# Designing a minibinder for a bacterial anti-sigma factor antagonist

This site on a bacterial anti-sigma factor antagonist mixes exposed hydrophobic side chains with lysines, an arginine and accessible backbone. A binder must cover the nonpolar surface without stranding polar groups that would otherwise hydrogen-bond to water.

Target sequence: MEIQEKKINDIVVLRLSGRIDAFTSEKLEEEINSIMNTGQTKFIVNFEDVNYISSSGLRVFLGAYKTLLQNKGVLRFSAMPDPVLKIFALAGFDKIFGIYPTDQKAIEDFEEPAPHRRTG

The starting binder has 70 residues in three helices: QISDEAIDEYFDALDELIDQYLNKGGFDAKDLKEYKKAFAELMSEIFDEDEAEEIIEALEEILEEFKKEQ

The predicted pose of the binder on its target:
Amino acid sequence: MEIQEKKINDIVVLRLSGRIDAFTSEKLEEEINSIMNTGQTKFIVNFEDVNYISSSGLRVFLGAYKTLLQNKGVLRFSAMPDPVLKIFALAGFDKIFGIYPTDQKAIEDFEEPAPHRRTG
Amino acid sequence: QISDEAIDEYFDALDELIDQYLNKGGFDAKDLKEYKKAFAELMSEIFDEDEAEEIIEALEEILEEFKKEQ
Repeated sequence: MEIQEKKINDIVVLRLSGRIDAFTSEKLEEEINSIMNTGQTKFIVNFEDVNYISSSGLRVFLGAYKTLLQNKGVLRFSAMPDPVLKIFALAGFDKIFGIYPTDQKAIEDFEEPAPHRRTG
Repeated sequence: QISDEAIDEYFDALDELIDQYLNKGGFDAKDLKEYKKAFAELMSEIFDEDEAEEIIEALEEILEEFKKEQ
């Protein structure tokens, strides 16, 4: 499993590739925790090249979410393939996290006002 | 605030449902009940009462869609 880190303004984009299983989840957890420890609070995790996730991987993301809640941070996901999306849905994660078709859509939601607010 | 016990129970129950989804094509009713209970407990520890209730109700809708896919 490879992790590529990119920063766009104050948003960290983590592009994952390969399988997220019990072994690779440990590396993922270490990387996310390291970045959060620098004070970063806005995360997008790109799943385009991820073909499998185990509950160990889901636990890493729930742990990161727990930490980010304490710091008013946000964790979002992008480009998730259908088989992985089904697992996220079964976990209830699609109700907890924003899941977007692309990094750009996830970034736009950080910058856009709430769509149901009317001022005029 | 969020207990390790609630997290462990949630993932133990979730592991069983993922296995059933991938390998059995359907959910055992007892295991489904156990998962719903563990999910509700965990969400109640993470979220405020009103928000947790909304998320728990949303899970019921998700699980109904999984039943239809069988």

All structures and effects described here are computed, and none has been confirmed by experiment. Each variant makes substitutions in the incumbent, the best binder so far.

## Isoleucine 18 to histidine, phenylalanine 27 to methionine

With these substitutions in place, predicted binding is far worse. In the incumbent, Ile18 of helix 1 rests on target Ile87, and loop residue Phe27 on target Leu90. The variant cannot be placed reliably, so disruption of this nonpolar cover is only an inference.

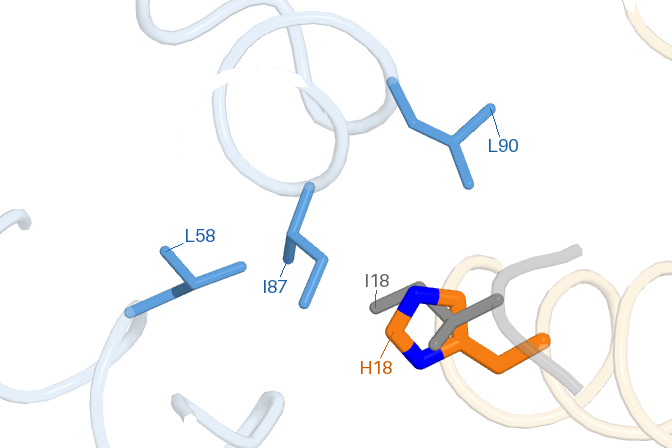
Isoleucine 18 to histidine, with the old side chain gray, the new one orange, and target Leu58, Ile87 and Leu90 blue. Each close-up shows one of several predicted models, with close polar atoms joined by dashes; only those that persist from model to model count as bonds in the text.

## Isoleucine 46 to alanine, phenylalanine 47 to tryptophan, glutamate 69 to lysine

These changes render the modelled binder far less sticky. Originally, binder Ile46 grazes the target, Phe47 meets target Ile96, and Glu69 forms a salt bridge with target Lys86. Reversing that charge could cause repulsion, but no dependable complex emerges to show it.

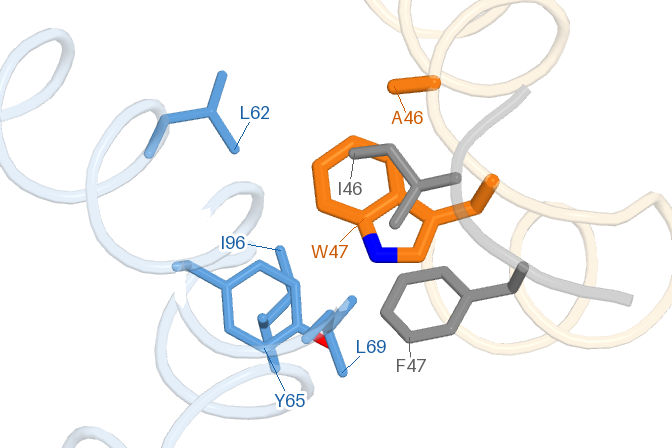
Isoleucine 46 to alanine and phenylalanine 47 to tryptophan, with target Leu62, Tyr65, Leu69 and Ile96.

## Phenylalanine 11 to arginine

Carrying this substitution, the binder is predicted to bind far worse than the incumbent. Phe11, on helix 1, lies against target Leu58, Arg59 and Leu62. Although the new binding geometry is uncertain, a positive charge probably fits poorly between two leucines and another arginine.

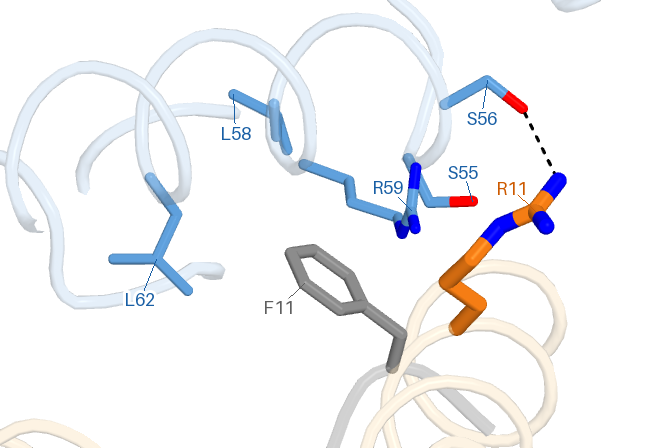
Phenylalanine 11 to arginine, with target Leu58, Arg59 and Leu62.

## Phenylalanine 11 to tryptophan, aspartate 15 to asparagine

With this pair, computed binding is far weaker. Trp11 contacts target Ser55, Ser56 and Arg59, abandoning both leucines, while Asn15 keeps aspartate's hydrogen bond to target Ser55. Binder Ile18 also shifts from target Ile87 to Ser55. Trading nonpolar partners for polar ones may explain the loss.

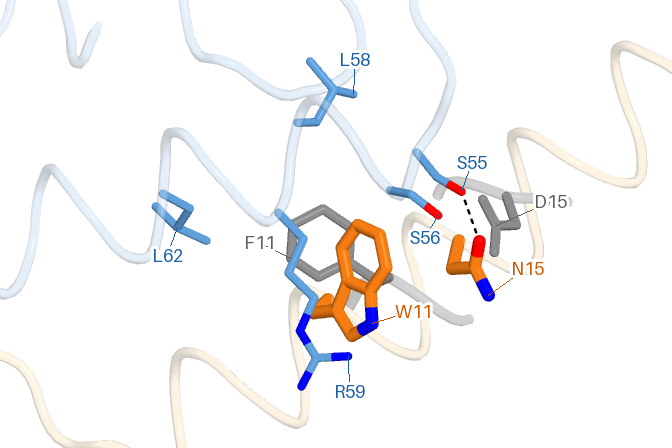
Phenylalanine 11 to tryptophan and aspartate 15 to asparagine, with target Ser55, Ser56, Leu58, Arg59 and Leu62.

## Tyrosine 10 to phenylalanine

This substitution makes the binder stickier in the prediction, and the variant becomes the incumbent. Tyr10, on helix 1, hydrogen-bonds to the backbone of target Ala91, whereas Phe10 packs against that residue. Binder Phe39 and Met43 gain contacts with target Ala91 and Gly92, respectively, though some packing elsewhere is lost. The hydroxyl may cost more to strip of water than its hydrogen bond repays.

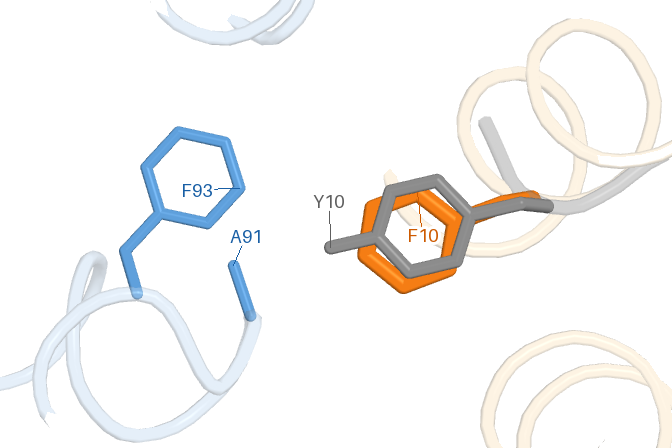
Tyrosine 10 to phenylalanine, with target Ala91 and Phe93.

## Isoleucine 2 to alanine, phenylalanine 47 to tryptophan, phenylalanine 66 to serine

Carrying all three, the binder is expected to bind far worse than the incumbent. Beforehand, its Ile2 touches target Tyr65 and Lys66, its Phe47 target Lys95 and Ile96, and its Phe66 target Lys86 and Leu90. Three separate patches change at once, and without a trustworthy complex their effects cannot be traced.

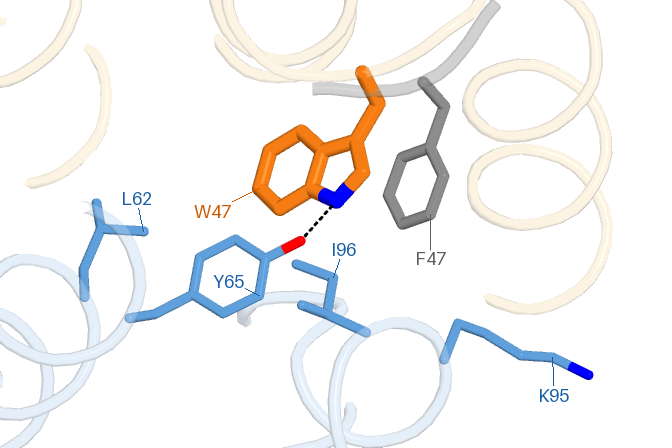
Phenylalanine 47 to tryptophan, with target Leu62, Tyr65, Lys95 and Ile96.

## Phenylalanine 11 to leucine, phenylalanine 66 to serine

With both rings replaced, predicted binding is worse. Leu11 retains target Arg59 but loses Leu58, Leu62 and Phe93, suggesting that hydrophobicity without reach is insufficient. On binder helix 3, Ser66 leaves target Lys86 and only skims Leu90, which may also contribute.

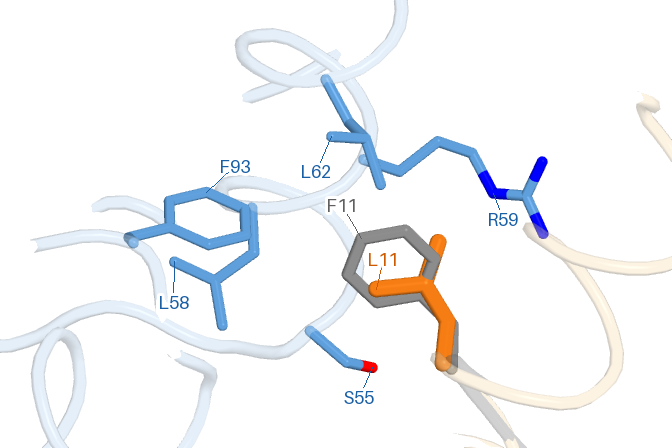
Phenylalanine 11 to leucine, with target Leu58, Arg59, Leu62 and Phe93.

## Phenylalanine 47 to methionine, isoleucine 55 to phenylalanine

Together these leave the modelled binder far less sticky. Binder Phe55 keeps isoleucine's contact with target Lys95 and adds Ile96, but Met47 loses its hold on both. A ring supplied from helix 3 apparently cannot replace the one in the loop.

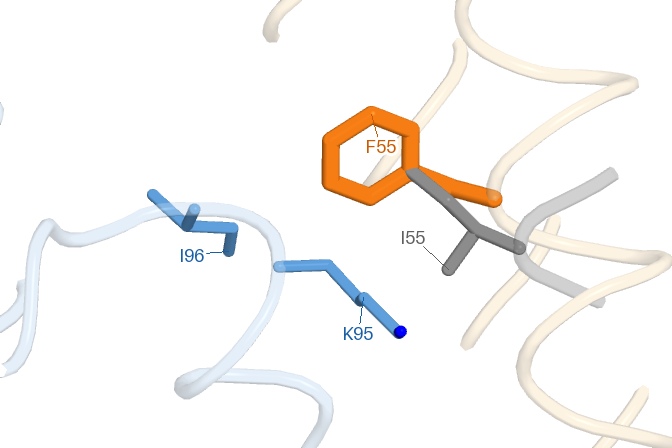
Isoleucine 55 to phenylalanine, with target Lys95 and Ile96.

## Aspartate 8 to glutamate, tyrosine 35 to tryptophan

Carrying this pair, the binder falls far below the incumbent in predicted binding. Glu8 preserves the salt bridge to target Arg59. On helix 2, Trp35 lies against target Leu90 and Ala91 but lacks tyrosine's hydrogen bond to the Leu90 backbone. That bond may matter, although the longer acid could carry its own cost.

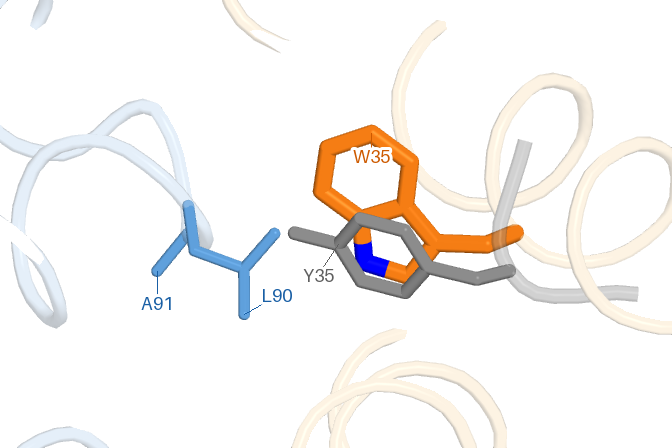
Tyrosine 35 to tryptophan, with target Leu90 and Ala91.

## Alanine 58 to valine, isoleucine 62 to valine

With both valines in helix 3, expected binding is about the same, and the incumbent stays. Binder Val58 gains a steady contact with target Lys95, while binder Val62 keeps target Ala89 but loses Leu90. The gain and loss may cancel, or both may be unimportant.

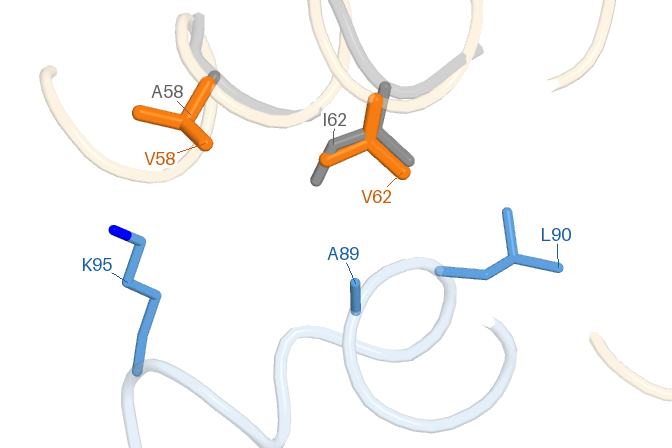
Alanine 58 to valine and isoleucine 62 to valine, with target Ala89, Leu90 and Lys95.

## Isoleucine 7 to tyrosine, phenylalanine 66 to aspartate

These substitutions make the computed binder far less sticky. Tyr7 keeps target Leu62 and adds Arg59, and binder Asp66 exchanges packing against target Lys86 and Leu90 for a salt bridge to Lys86. Meanwhile, target Lys66 loses its hydrogen bond to the binder's Ile2 backbone and its salt bridge to binder Asp4. The new interactions seem not to repay those lost.

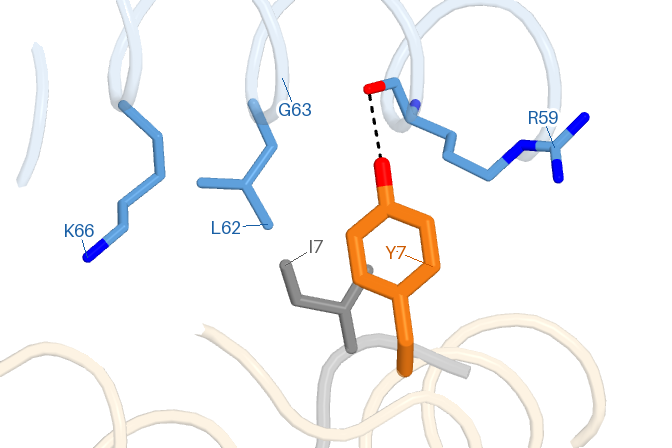
Isoleucine 7 to tyrosine, with target Arg59, Leu62, Gly63 and Lys66.

## Leucine 14 to methionine, leucine 63 to alanine

Carrying these changes, the binder is predicted to bind far worse than the incumbent. Binder Leu14 sits against target Leu90, which binder Leu63 only brushes. The variant finds no convincing placement, so contacts cannot explain the result; alanine might weaken the binder's own core.

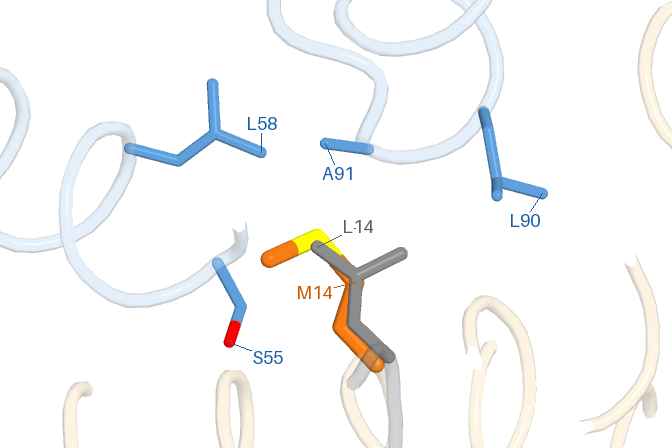
Leucine 14 to methionine, with target Ser55, Leu58, Leu90 and Ala91.

## Leucine 14 to phenylalanine, phenylalanine 66 to isoleucine

With this pair in place, predicted binding improves, and both join Phe10 in the incumbent. Where Leu14 reaches only target Leu90, Phe14 spans Ser55, Leu58, Leu90 and Ala91. Binder Tyr21 also gains target Ile87 and Leu90. Binder Ile66 scarcely reaches target Leu90 in this model, so the broad ring at 14 is the likelier contributor, though neither change is tested alone.

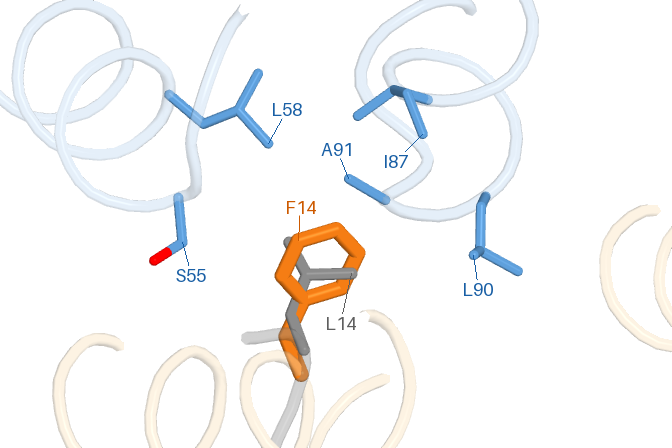
Leucine 14 to phenylalanine, with target Ser55, Leu58, Leu90 and Ala91.

## Leucine 17 to valine, leucine 59 to histidine, isoleucine 62 to threonine

This combination renders the modelled binder stickier, and all three substitutions enter the incumbent. Both original leucines merely graze target Leu90. Val17 now packs against it, while binder His59 hydrogen-bonds to its backbone and covers target Gly92. Binder Thr62 retains target Ala89 and adds a hydrogen bond to Lys95. These polar side chains plausibly suit the site because each finds a partner.

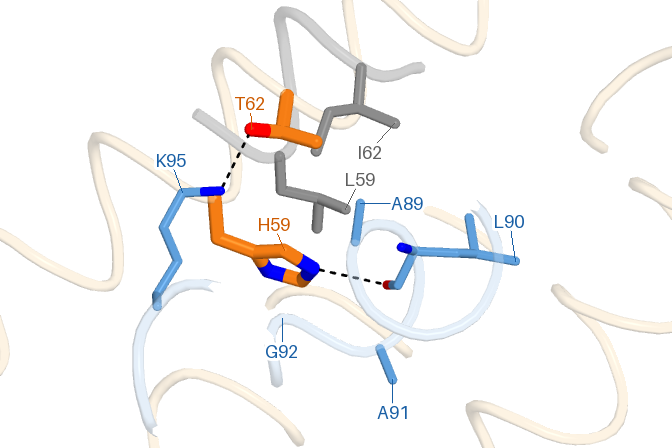
Leucine 59 to histidine and isoleucine 62 to threonine, with target Ala89, Leu90, Gly92 and Lys95.

## Phenylalanine 11 to histidine, tyrosine 21 to valine

Carrying both, the binder is expected to bind worse than the incumbent. His11 gains a hydrogen bond to target Ser55 but gives up Leu58 and Leu62. Val21 keeps target Leu90 but falls short of Lys86 and Ile87. Reduced nonpolar coverage probably outweighs the added bond.

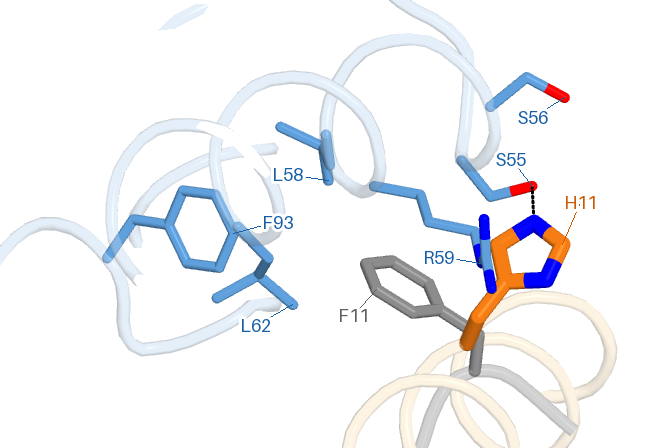
Phenylalanine 11 to histidine, with target Ser55, Leu58, Arg59 and Leu62.

## Aspartate 4 to leucine, methionine 43 to phenylalanine, threonine 62 to isoleucine

With these in place, predicted binding is worse. Phe43 adds target Gly92 to methionine's contact with Ile96. However, Leu4 forfeits the salt bridge to target Lys66, binder Ile62 cannot hydrogen-bond to target Lys95, and binder Tyr35 loses its bond to the backbone of target Ala91. Extra hydrophobic bulk appears a poor exchange for these polar pairings.

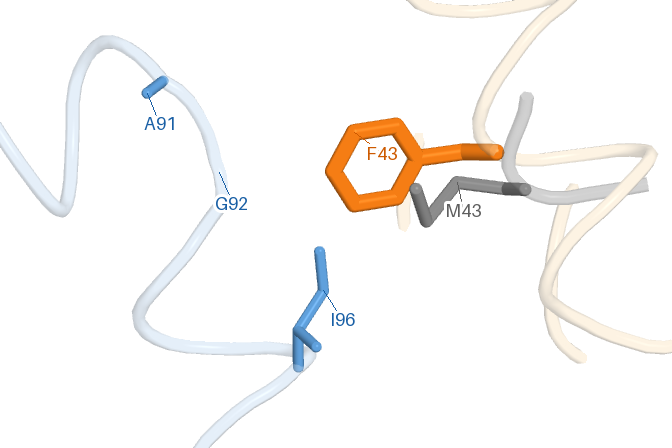
Methionine 43 to phenylalanine, with target Ala91, Gly92 and Ile96.

## The resulting binder and what the target favors

The best design overall is: QISDEAIDEFFDAFDEVIDQYLNKGGFDAKDLKEYKKAFAELMSEIFDEDEAEEIIEAHEETLEEIKKEQ

It carries Phe10, Phe14, Val17, His59, Thr62 and Ile66, and its predicted binding is far better than that of the starting design. In its confidently modelled interface, binder Ile66 does pack against target Lys86, Ala89 and Leu90.

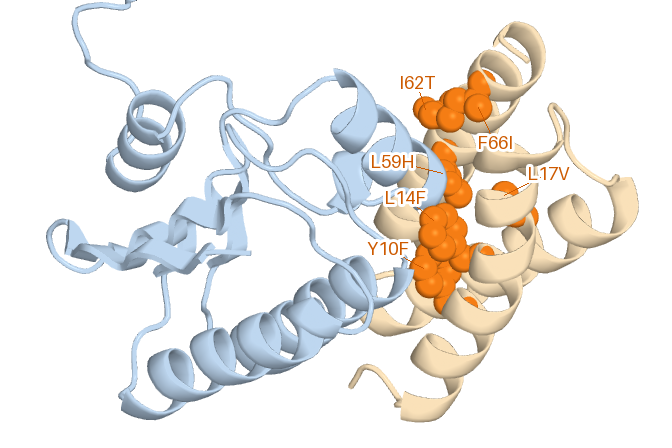
The final complex, with the target pale blue, the binder pale orange and the substituted side chains as orange spheres.

The predictions favor phenylalanines at binder positions 10, 11 and 14, covering target Leu58, Leu62, Leu90, Ala91 and Phe93. Evidence is clearest at 10 and 11, where single substitutions are tested. Combined changes suggest keeping binder Ile18, Tyr21 and Phe27 over target Ile87 and Leu90, and binder Phe47 against target Ile96.

Around this nonpolar center, the models prefer paired polar groups: binder Tyr35 and His59 for the backbone of target Leu90, and binder Thr62 for target Lys95. Acids at binder positions 4, 8 and 69 meet target Lys66, Arg59 and Lys86, respectively. The predictions disfavor positive charge at binder position 11 and, less certainly, any other replacement tried at 11 or 47, or added bulk that sacrifices these polar pairings.